# A nanobody against a PqqD family chaperone

The nanobody covered a surface of strands, loops and helices on its target, a PqqD family peptide modification chaperone from Eubacteriales. Structures and changes in binding all came from computation, not experiment.

Target, possibly a single domain: MNCIDKNLLLKVADGVRAREEEFGLLIVSKTTPAMSLNMDSKFVWNLIDGINTVGNIIDKVKVEYEADDVEENVYAILNGFMQLKLVHQAE

Starting nanobody: QVQLQESGGGLVQPGGSLRLSCSASGSIFNADTLGWYRQALGKQRELVANISSSGITKYIDSVKGRFTISRDNAKNMVYLQMNSLKPEDTAVYFCNAAIPPNGTDSIKLLYWGQGTQVTVSS

This is the structural model for those sequences.
Amino acid sequence: MNCIDKNLLLKVADGVRAREEEFGLLIVSKTTPAMSLNMDSKFVWNLIDGINTVGNIIDKVKVEYEADDVEENVYAILNGFMQLKLVHQAE
Amino acid sequence: QVQLQESGGGLVQPGGSLRLSCSASGSIFNADTLGWYRQALGKQRELVANISSSGITKYIDSVKGRFTISRDNAKNMVYLQMNSLKPEDTAVYFCNAAIPPNGTDSIKLLYWGQGTQVTVSS
């Protein structure tokens, strides 16, 4: 399990763009294959703005999904974004 | 290895029908989702329909009721039956496989065929 420091800020990597699809989000860049995000990953992606900490993201997921036990799922999504180089630590 | 090969495109009059076929490699048969995208001249590629390995289908609103996606797991084929075709359906249609790199459905890598042209013109 790869927990993430809740005080970290994250940002979308340069050159990575997202486009709305009816059932999720299409991620495109010049350096990676195209990817699709499901609705849950799309919700998390849209919170990555350089302002929300990881803890803020978790709290917003809890509110949106009316669920308390979401941390491991949010960590899995965020780690996936970072492993695929779509997202990195701000500074 | 992921390999996709489309066929069945062509020229058709408005109101007509076409059936697109896509041959998928054996390893792609385990893909979570197979589908079809299209790209009209001067536009971005857009999803049309997809179908999960368990047979759950999804369609964009503009094709609902007119297009039917299906898959034949024994033959490693995915199909798109396109009925009541309109000029706005004119595009290159791409067979697509969405394969999760780590076994989850949160992020999927997209693999494409070469595309087949569909032209709807009076």

Numbering runs sequentially along each chain, without an antibody scheme. The nanobody's framework met target R19, E21, E22 and F23, while its third binding loop, CDR3, ran along target A34 to N38. Mutations always refer to the nanobody. Each design was built on and compared with the current lead, initially the starting sequence.

## Design 1

T57L, T104S, D105G and L109F were combined. Neither threonine had a steady contact, D105 hydrogen-bonded to target N38, and L109 rested on target M35. Computed binding went down sharply. No reliable pose emerged, leaving the cause unresolved.

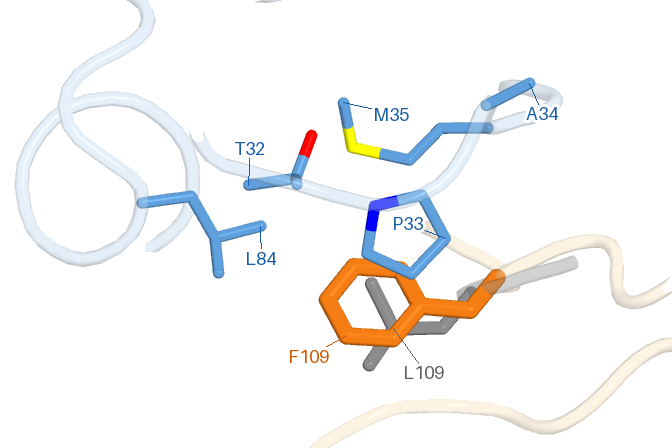
L109F near target P33, A34 and M35, with the old side chain gray, the new one orange and target residues blue. The close-ups each come from a single predicted structure, whose polar contacts are dashed; only those that persist from model to model count as bonds in the text.

## Design 2

A31I, K58N, K108Q and L109F came next. A31 had no steady partner, K58 lay against target F23, K108 paired backbones with target S36, and L109 touched target M35. Predicted binding was weaker, and the placement uncertain. L109F recurred from design 1 but was never tested alone.

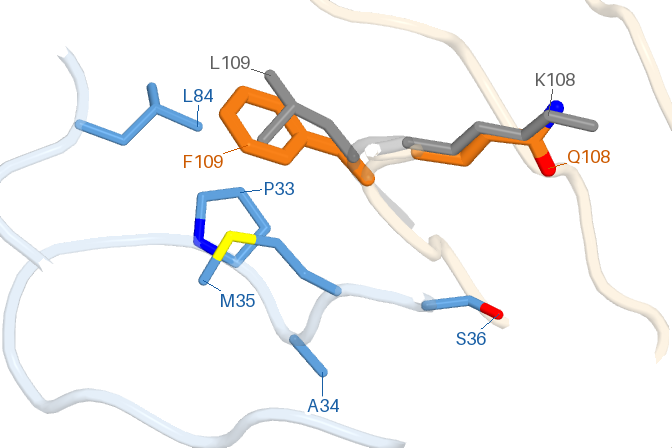
L109F and K108Q beside target M35 and S36.

## Design 3

K58R altered the contact with target F23, and L110Y replaced a leucine lying across target A34, M35 and S36. Predicted binding was greatly reduced. The complex could not be modelled confidently, though a rigid ring may have fitted poorly where leucine had nestled.

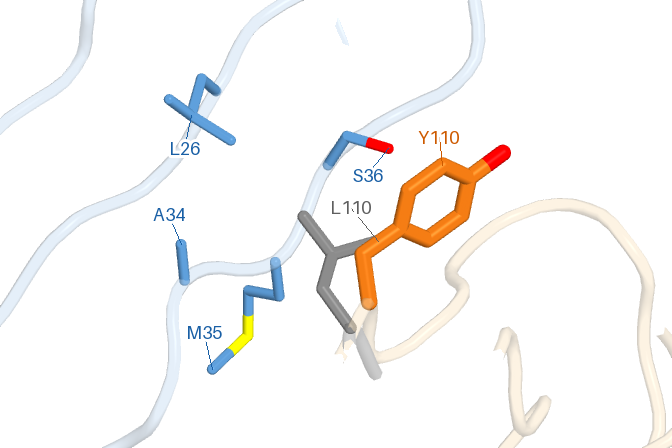
L110Y near target L26, A34, M35 and S36.

## Design 4

S106Y changed a serine whose backbone bonded to target N38 and S41, while L109Q changed the leucine on target M35. Computed binding went up, and this design became the current lead. Y106 kept those bonds and reached target I77, while Q109 touched target P33 as well as M35. Either added contact could have helped.

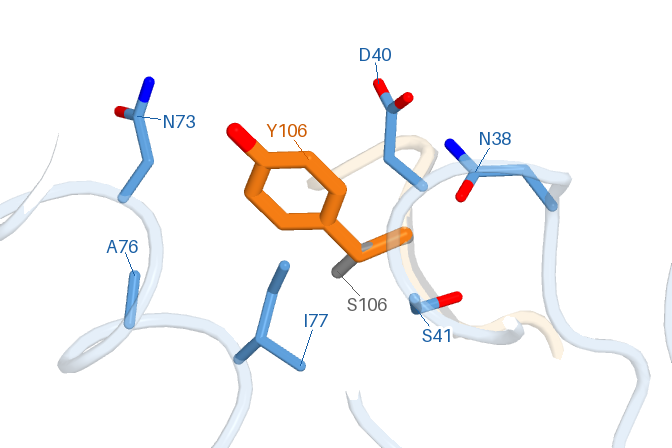
S106Y among target N38, S41, N73 and I77.

## Design 5

Y106D replaced the ring on target I77, and I107L reshaped a side chain seated among target M35, L37, F81 and L84. The pair was predicted to impair binding severely. D106 added a hydrogen bond to target N38, but L107 lost target F81, and nanobody P101 and W112 lost target L84 and A34, respectively. A charge beside nonpolar I77, or leucine's different branching, may have loosened the fit.

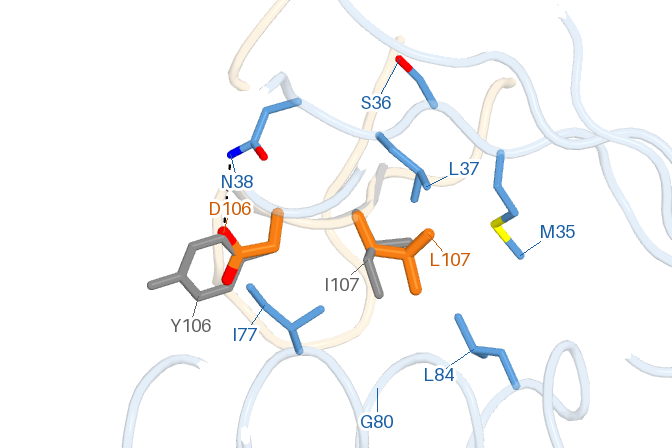
I107L and Y106D near target M35, L37, N38 and I77.

## Design 6

K58M changed the lysine on target F23, and I107Y the isoleucine in the hydrophobic patch around target F81. Predicted binding was much weaker. No dependable pose was found, but tyrosine was plausibly too large and polar for that patch.

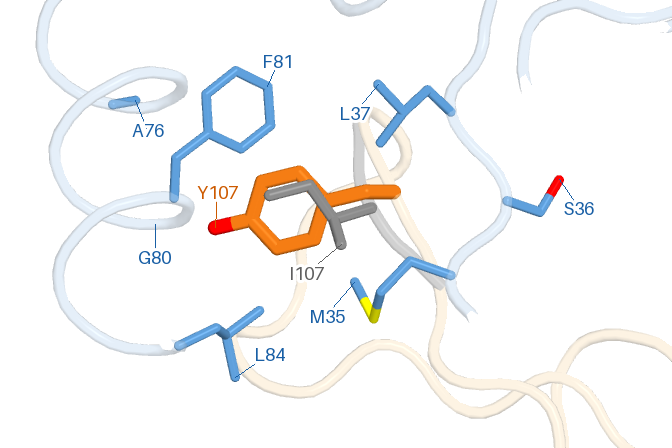
I107Y near target M35, L37, F81 and L84.

## Design 7

P101A and N102G trimmed residues that respectively rested on target L84 and grazed target Q83. Together they were predicted to be beneficial, and both entered the current lead. A101 retained L84, and G102 brushed target G80, Q83 and L84. Nanobody Y106 gained target D40 and N73, although backbone bonds to target N38 and the contact of nanobody L110 with target M35 disappeared. A more flexible loop may have let the tyrosine settle against the helices.

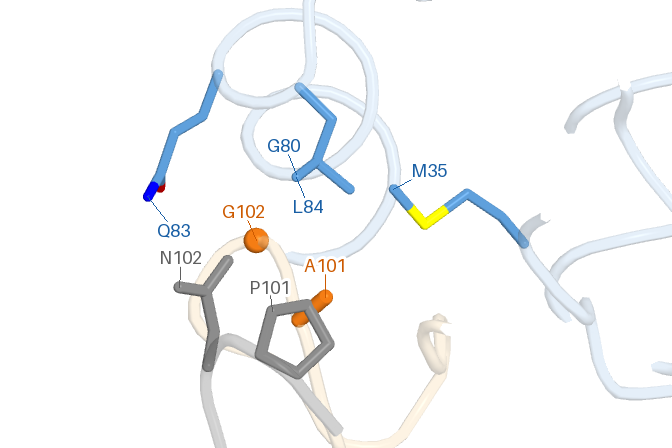
P101A and N102G near target G80, Q83 and L84.

## Design 8

G102M enlarged the glycine skimming target G80, Q83 and L84, while K108G removed the side chain from the backbone partner of target S36. Computed binding went down steeply, with no trustworthy pose. Methionine could have crowded the turn, or glycine slackened the paired strand.

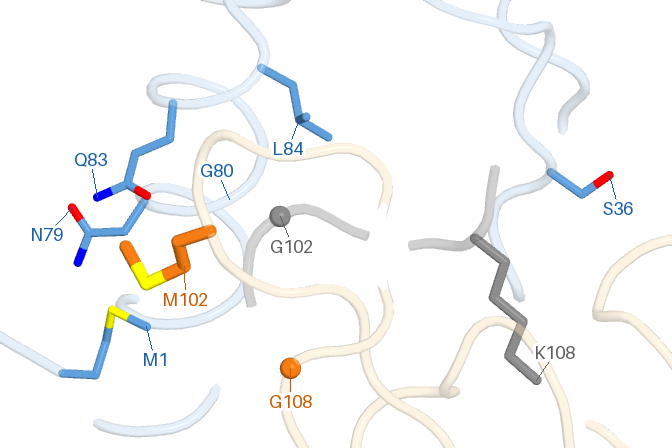
G102M and K108G near target S36, G80, Q83 and L84.

## Design 9

T104D altered a threonine just reaching target A76, and K108Y the lysine paired with target S36. Predicted binding was reduced. Yet D104 pressed against A76, Y108 kept the pairing, and nanobody Y106 and L110 recovered their links to target N38 and M35. The contacts did not explain the decline.

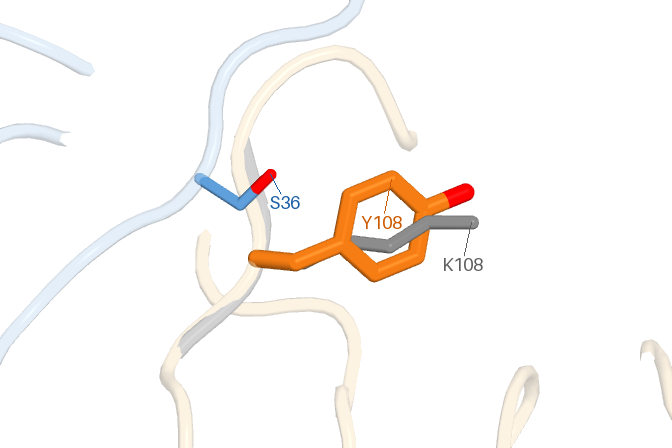
K108Y beside target S36.

## Design 10

Q109N shortened the side chain on target P33 and M35, and L110F enlarged the one on target A34 and S36. The combination was predicted to be strongly deleterious. The pose was uncertain, but the result echoed design 3, which also put a ring at position 110.

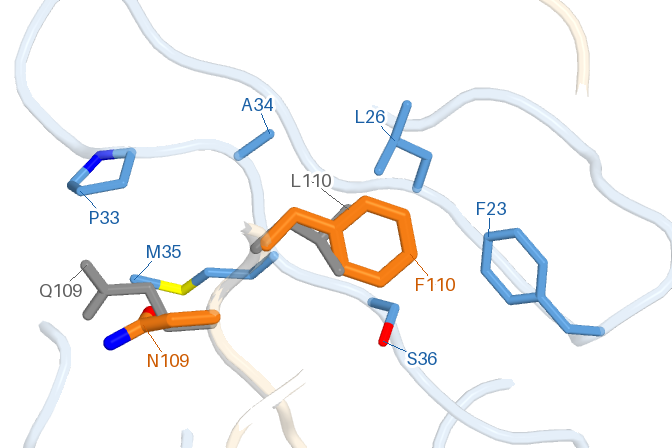
L110F and Q109N near target P33, A34, M35 and S36.

## Design 11

T33S, K58R, Y59S and D105E were introduced together. T33 had no steady contact, K58 lay on target F23, Y59 grazed target E22 and F23, and D105 grazed target N38. Predicted binding was improved, and the current lead took on all four. These positions kept essentially the same contacts, leaving the gain unexplained. Arginine's acceptance here cast suspicion on L110Y in design 3.

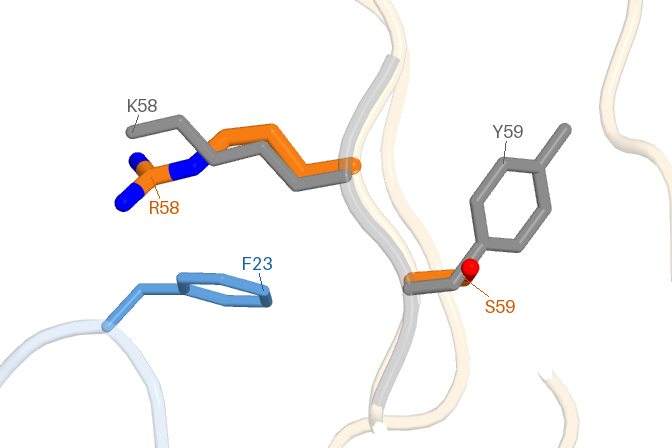
K58R and Y59S beside target F23.

## Design 12

G103S and T104Y changed residues in faint contact with target Q83 and A76, respectively. Predicted binding was far weaker. S103 had no steady partner, while Y104 lay across target G80, Q83 and L84 and hydrogen-bonded to Q83. Meanwhile nanobody Y106 lost target D40 and N73, including a hydrogen bond to the latter. The new contacts apparently came at the expense of more valuable ones.

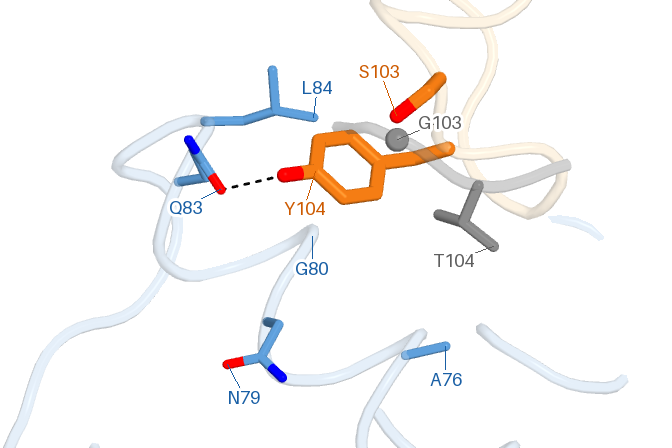
T104Y and G103S near target G80, Q83 and L84.

## Design 13

Y106L replaced the tyrosine spanning target D40, N73 and I77, and K108L the lysine opposite target S36. Computed binding went down substantially, and the pose was unreliable. Leucine lacked both tyrosine's reach and its hydroxyl, a possible explanation.

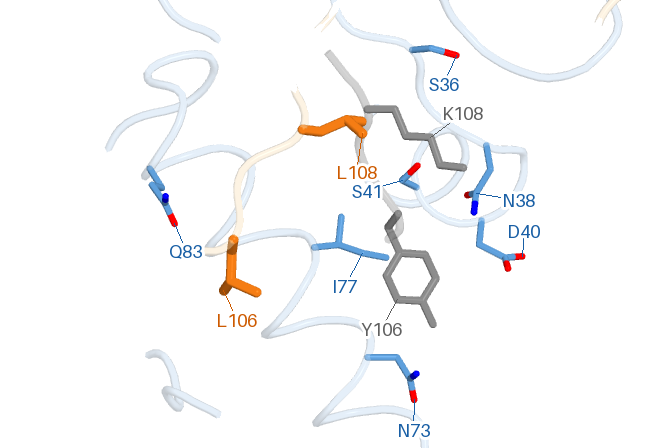
Y106L and K108L, overlaid on the current lead's pose, near target S36, D40, N73 and I77.

## Design 14

G102I, Y106F, K108R and L110P were combined. G102 had skirted target Q83, Y106 had hydrogen-bonded to target N73, and K108 and L110 had paired backbones with target S36 and A34. The set was predicted to impair binding greatly, and gave no convincing pose. Proline, lacking an amide hydrogen, may have broken the pairing, though the other mutations could also have contributed.

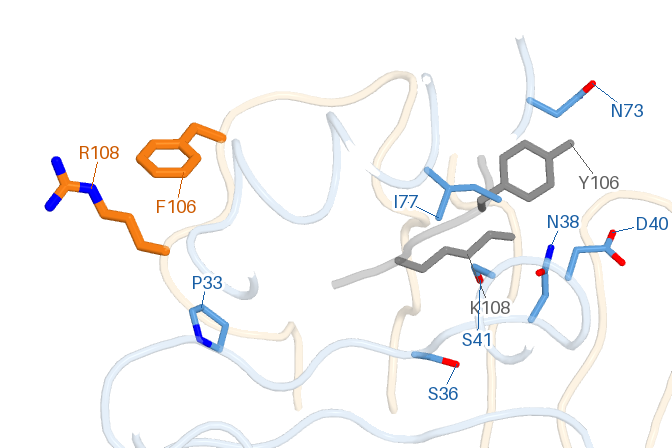
Y106F and K108R, overlaid on the current lead's pose, near target S36, D40, N73 and I77.

## Design 15

R58L replaced the arginine on target F23, and G102S the glycine near target G80, Q83 and L84. Predicted binding was markedly reduced, without a well-defined pose. Leucine may have suited F23 less than a long basic side chain, or the loop may have come to depend on glycine's flexibility.

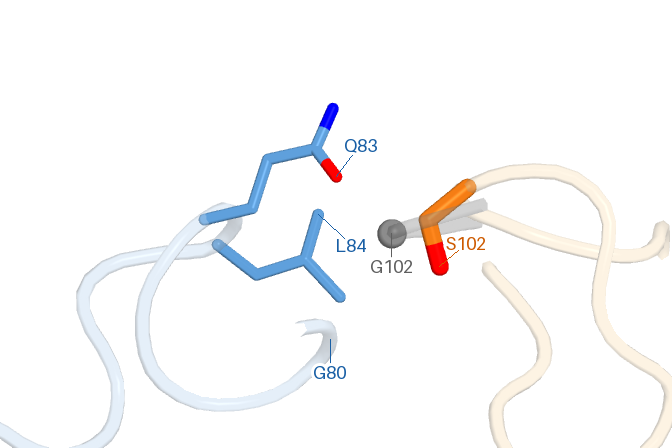
G102S near target G80, Q83 and L84.

## Design 16

R58K and S59Y restored the starting residues near target F23. Alongside them, Y106G removed the ring on target D40, N73 and I77, and K108Q changed the partner of target S36. Computed binding went down a long way. Positions 58, 59 and 108 kept their contacts, but G106 made only backbone bonds, and nanobody I107 lost target M35 and L84. The tyrosine had probably helped seat its neighbor.

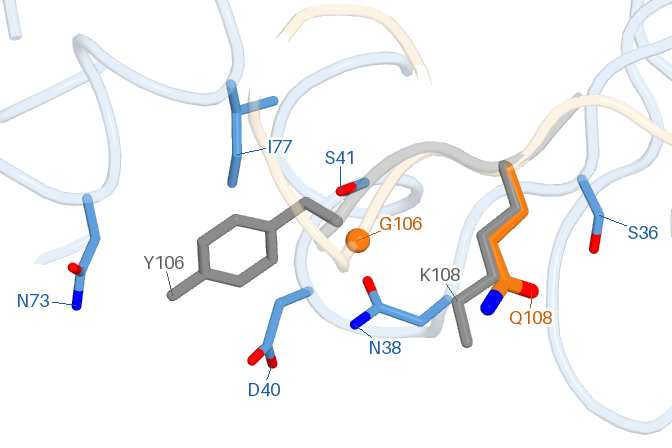
Y106G and K108Q near target S36, D40, N73 and I77.

## What the target favored

Design 11 was the best overall, carrying T33S, K58R, Y59S, P101A, N102G, D105E, S106Y and L109Q. Its interface was modelled confidently, and its predicted binding was far stronger than at the start.

Final nanobody: QVQLQESGGGLVQPGGSLRLSCSASGSIFNADSLGWYRQALGKQRELVANISSSGITRSIDSVKGRFTISRDNAKNMVYLQMNSLKPEDTAVYFCNAAIPAGGTEYIKQLYWGQGTQVTVSS

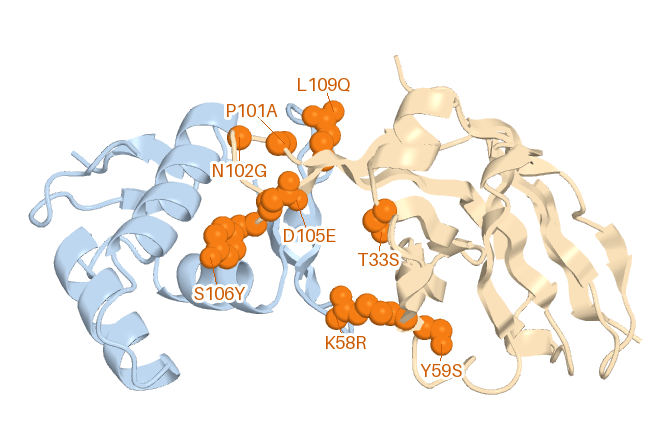
The final complex, with the target pale blue, the nanobody pale orange and mutated side chains as orange spheres.

No mutation was tested alone, so these preferences were inferences. The predictions favored a CDR3 anchored by tyrosine at 106, covering target D40 and I77 and hydrogen-bonding to N73, and isoleucine at 107, filling the patch of target M35, L37, G80, F81 and L84. Nanobody K108 and L110 paired backbones with target S36 and A34, and Q109 lay between them on target P33 and M35. Small residues at 101 and 102 suited the turn near target L84.

In the unmutated framework, Y37 hydrogen-bonded to target E21, Q44 and R45 to target R19, and D61, through a backbone bond, to target E22 despite their like charges. Nanobody L47 and a long basic residue at 58 covered target F23.

The predictions disfavored designs that replaced Y106, I107 or K108, put an aromatic residue or proline at 110, or enlarged G102. Extra contacts around position 104 were also best avoided when they cost the tyrosine its hold on the helices.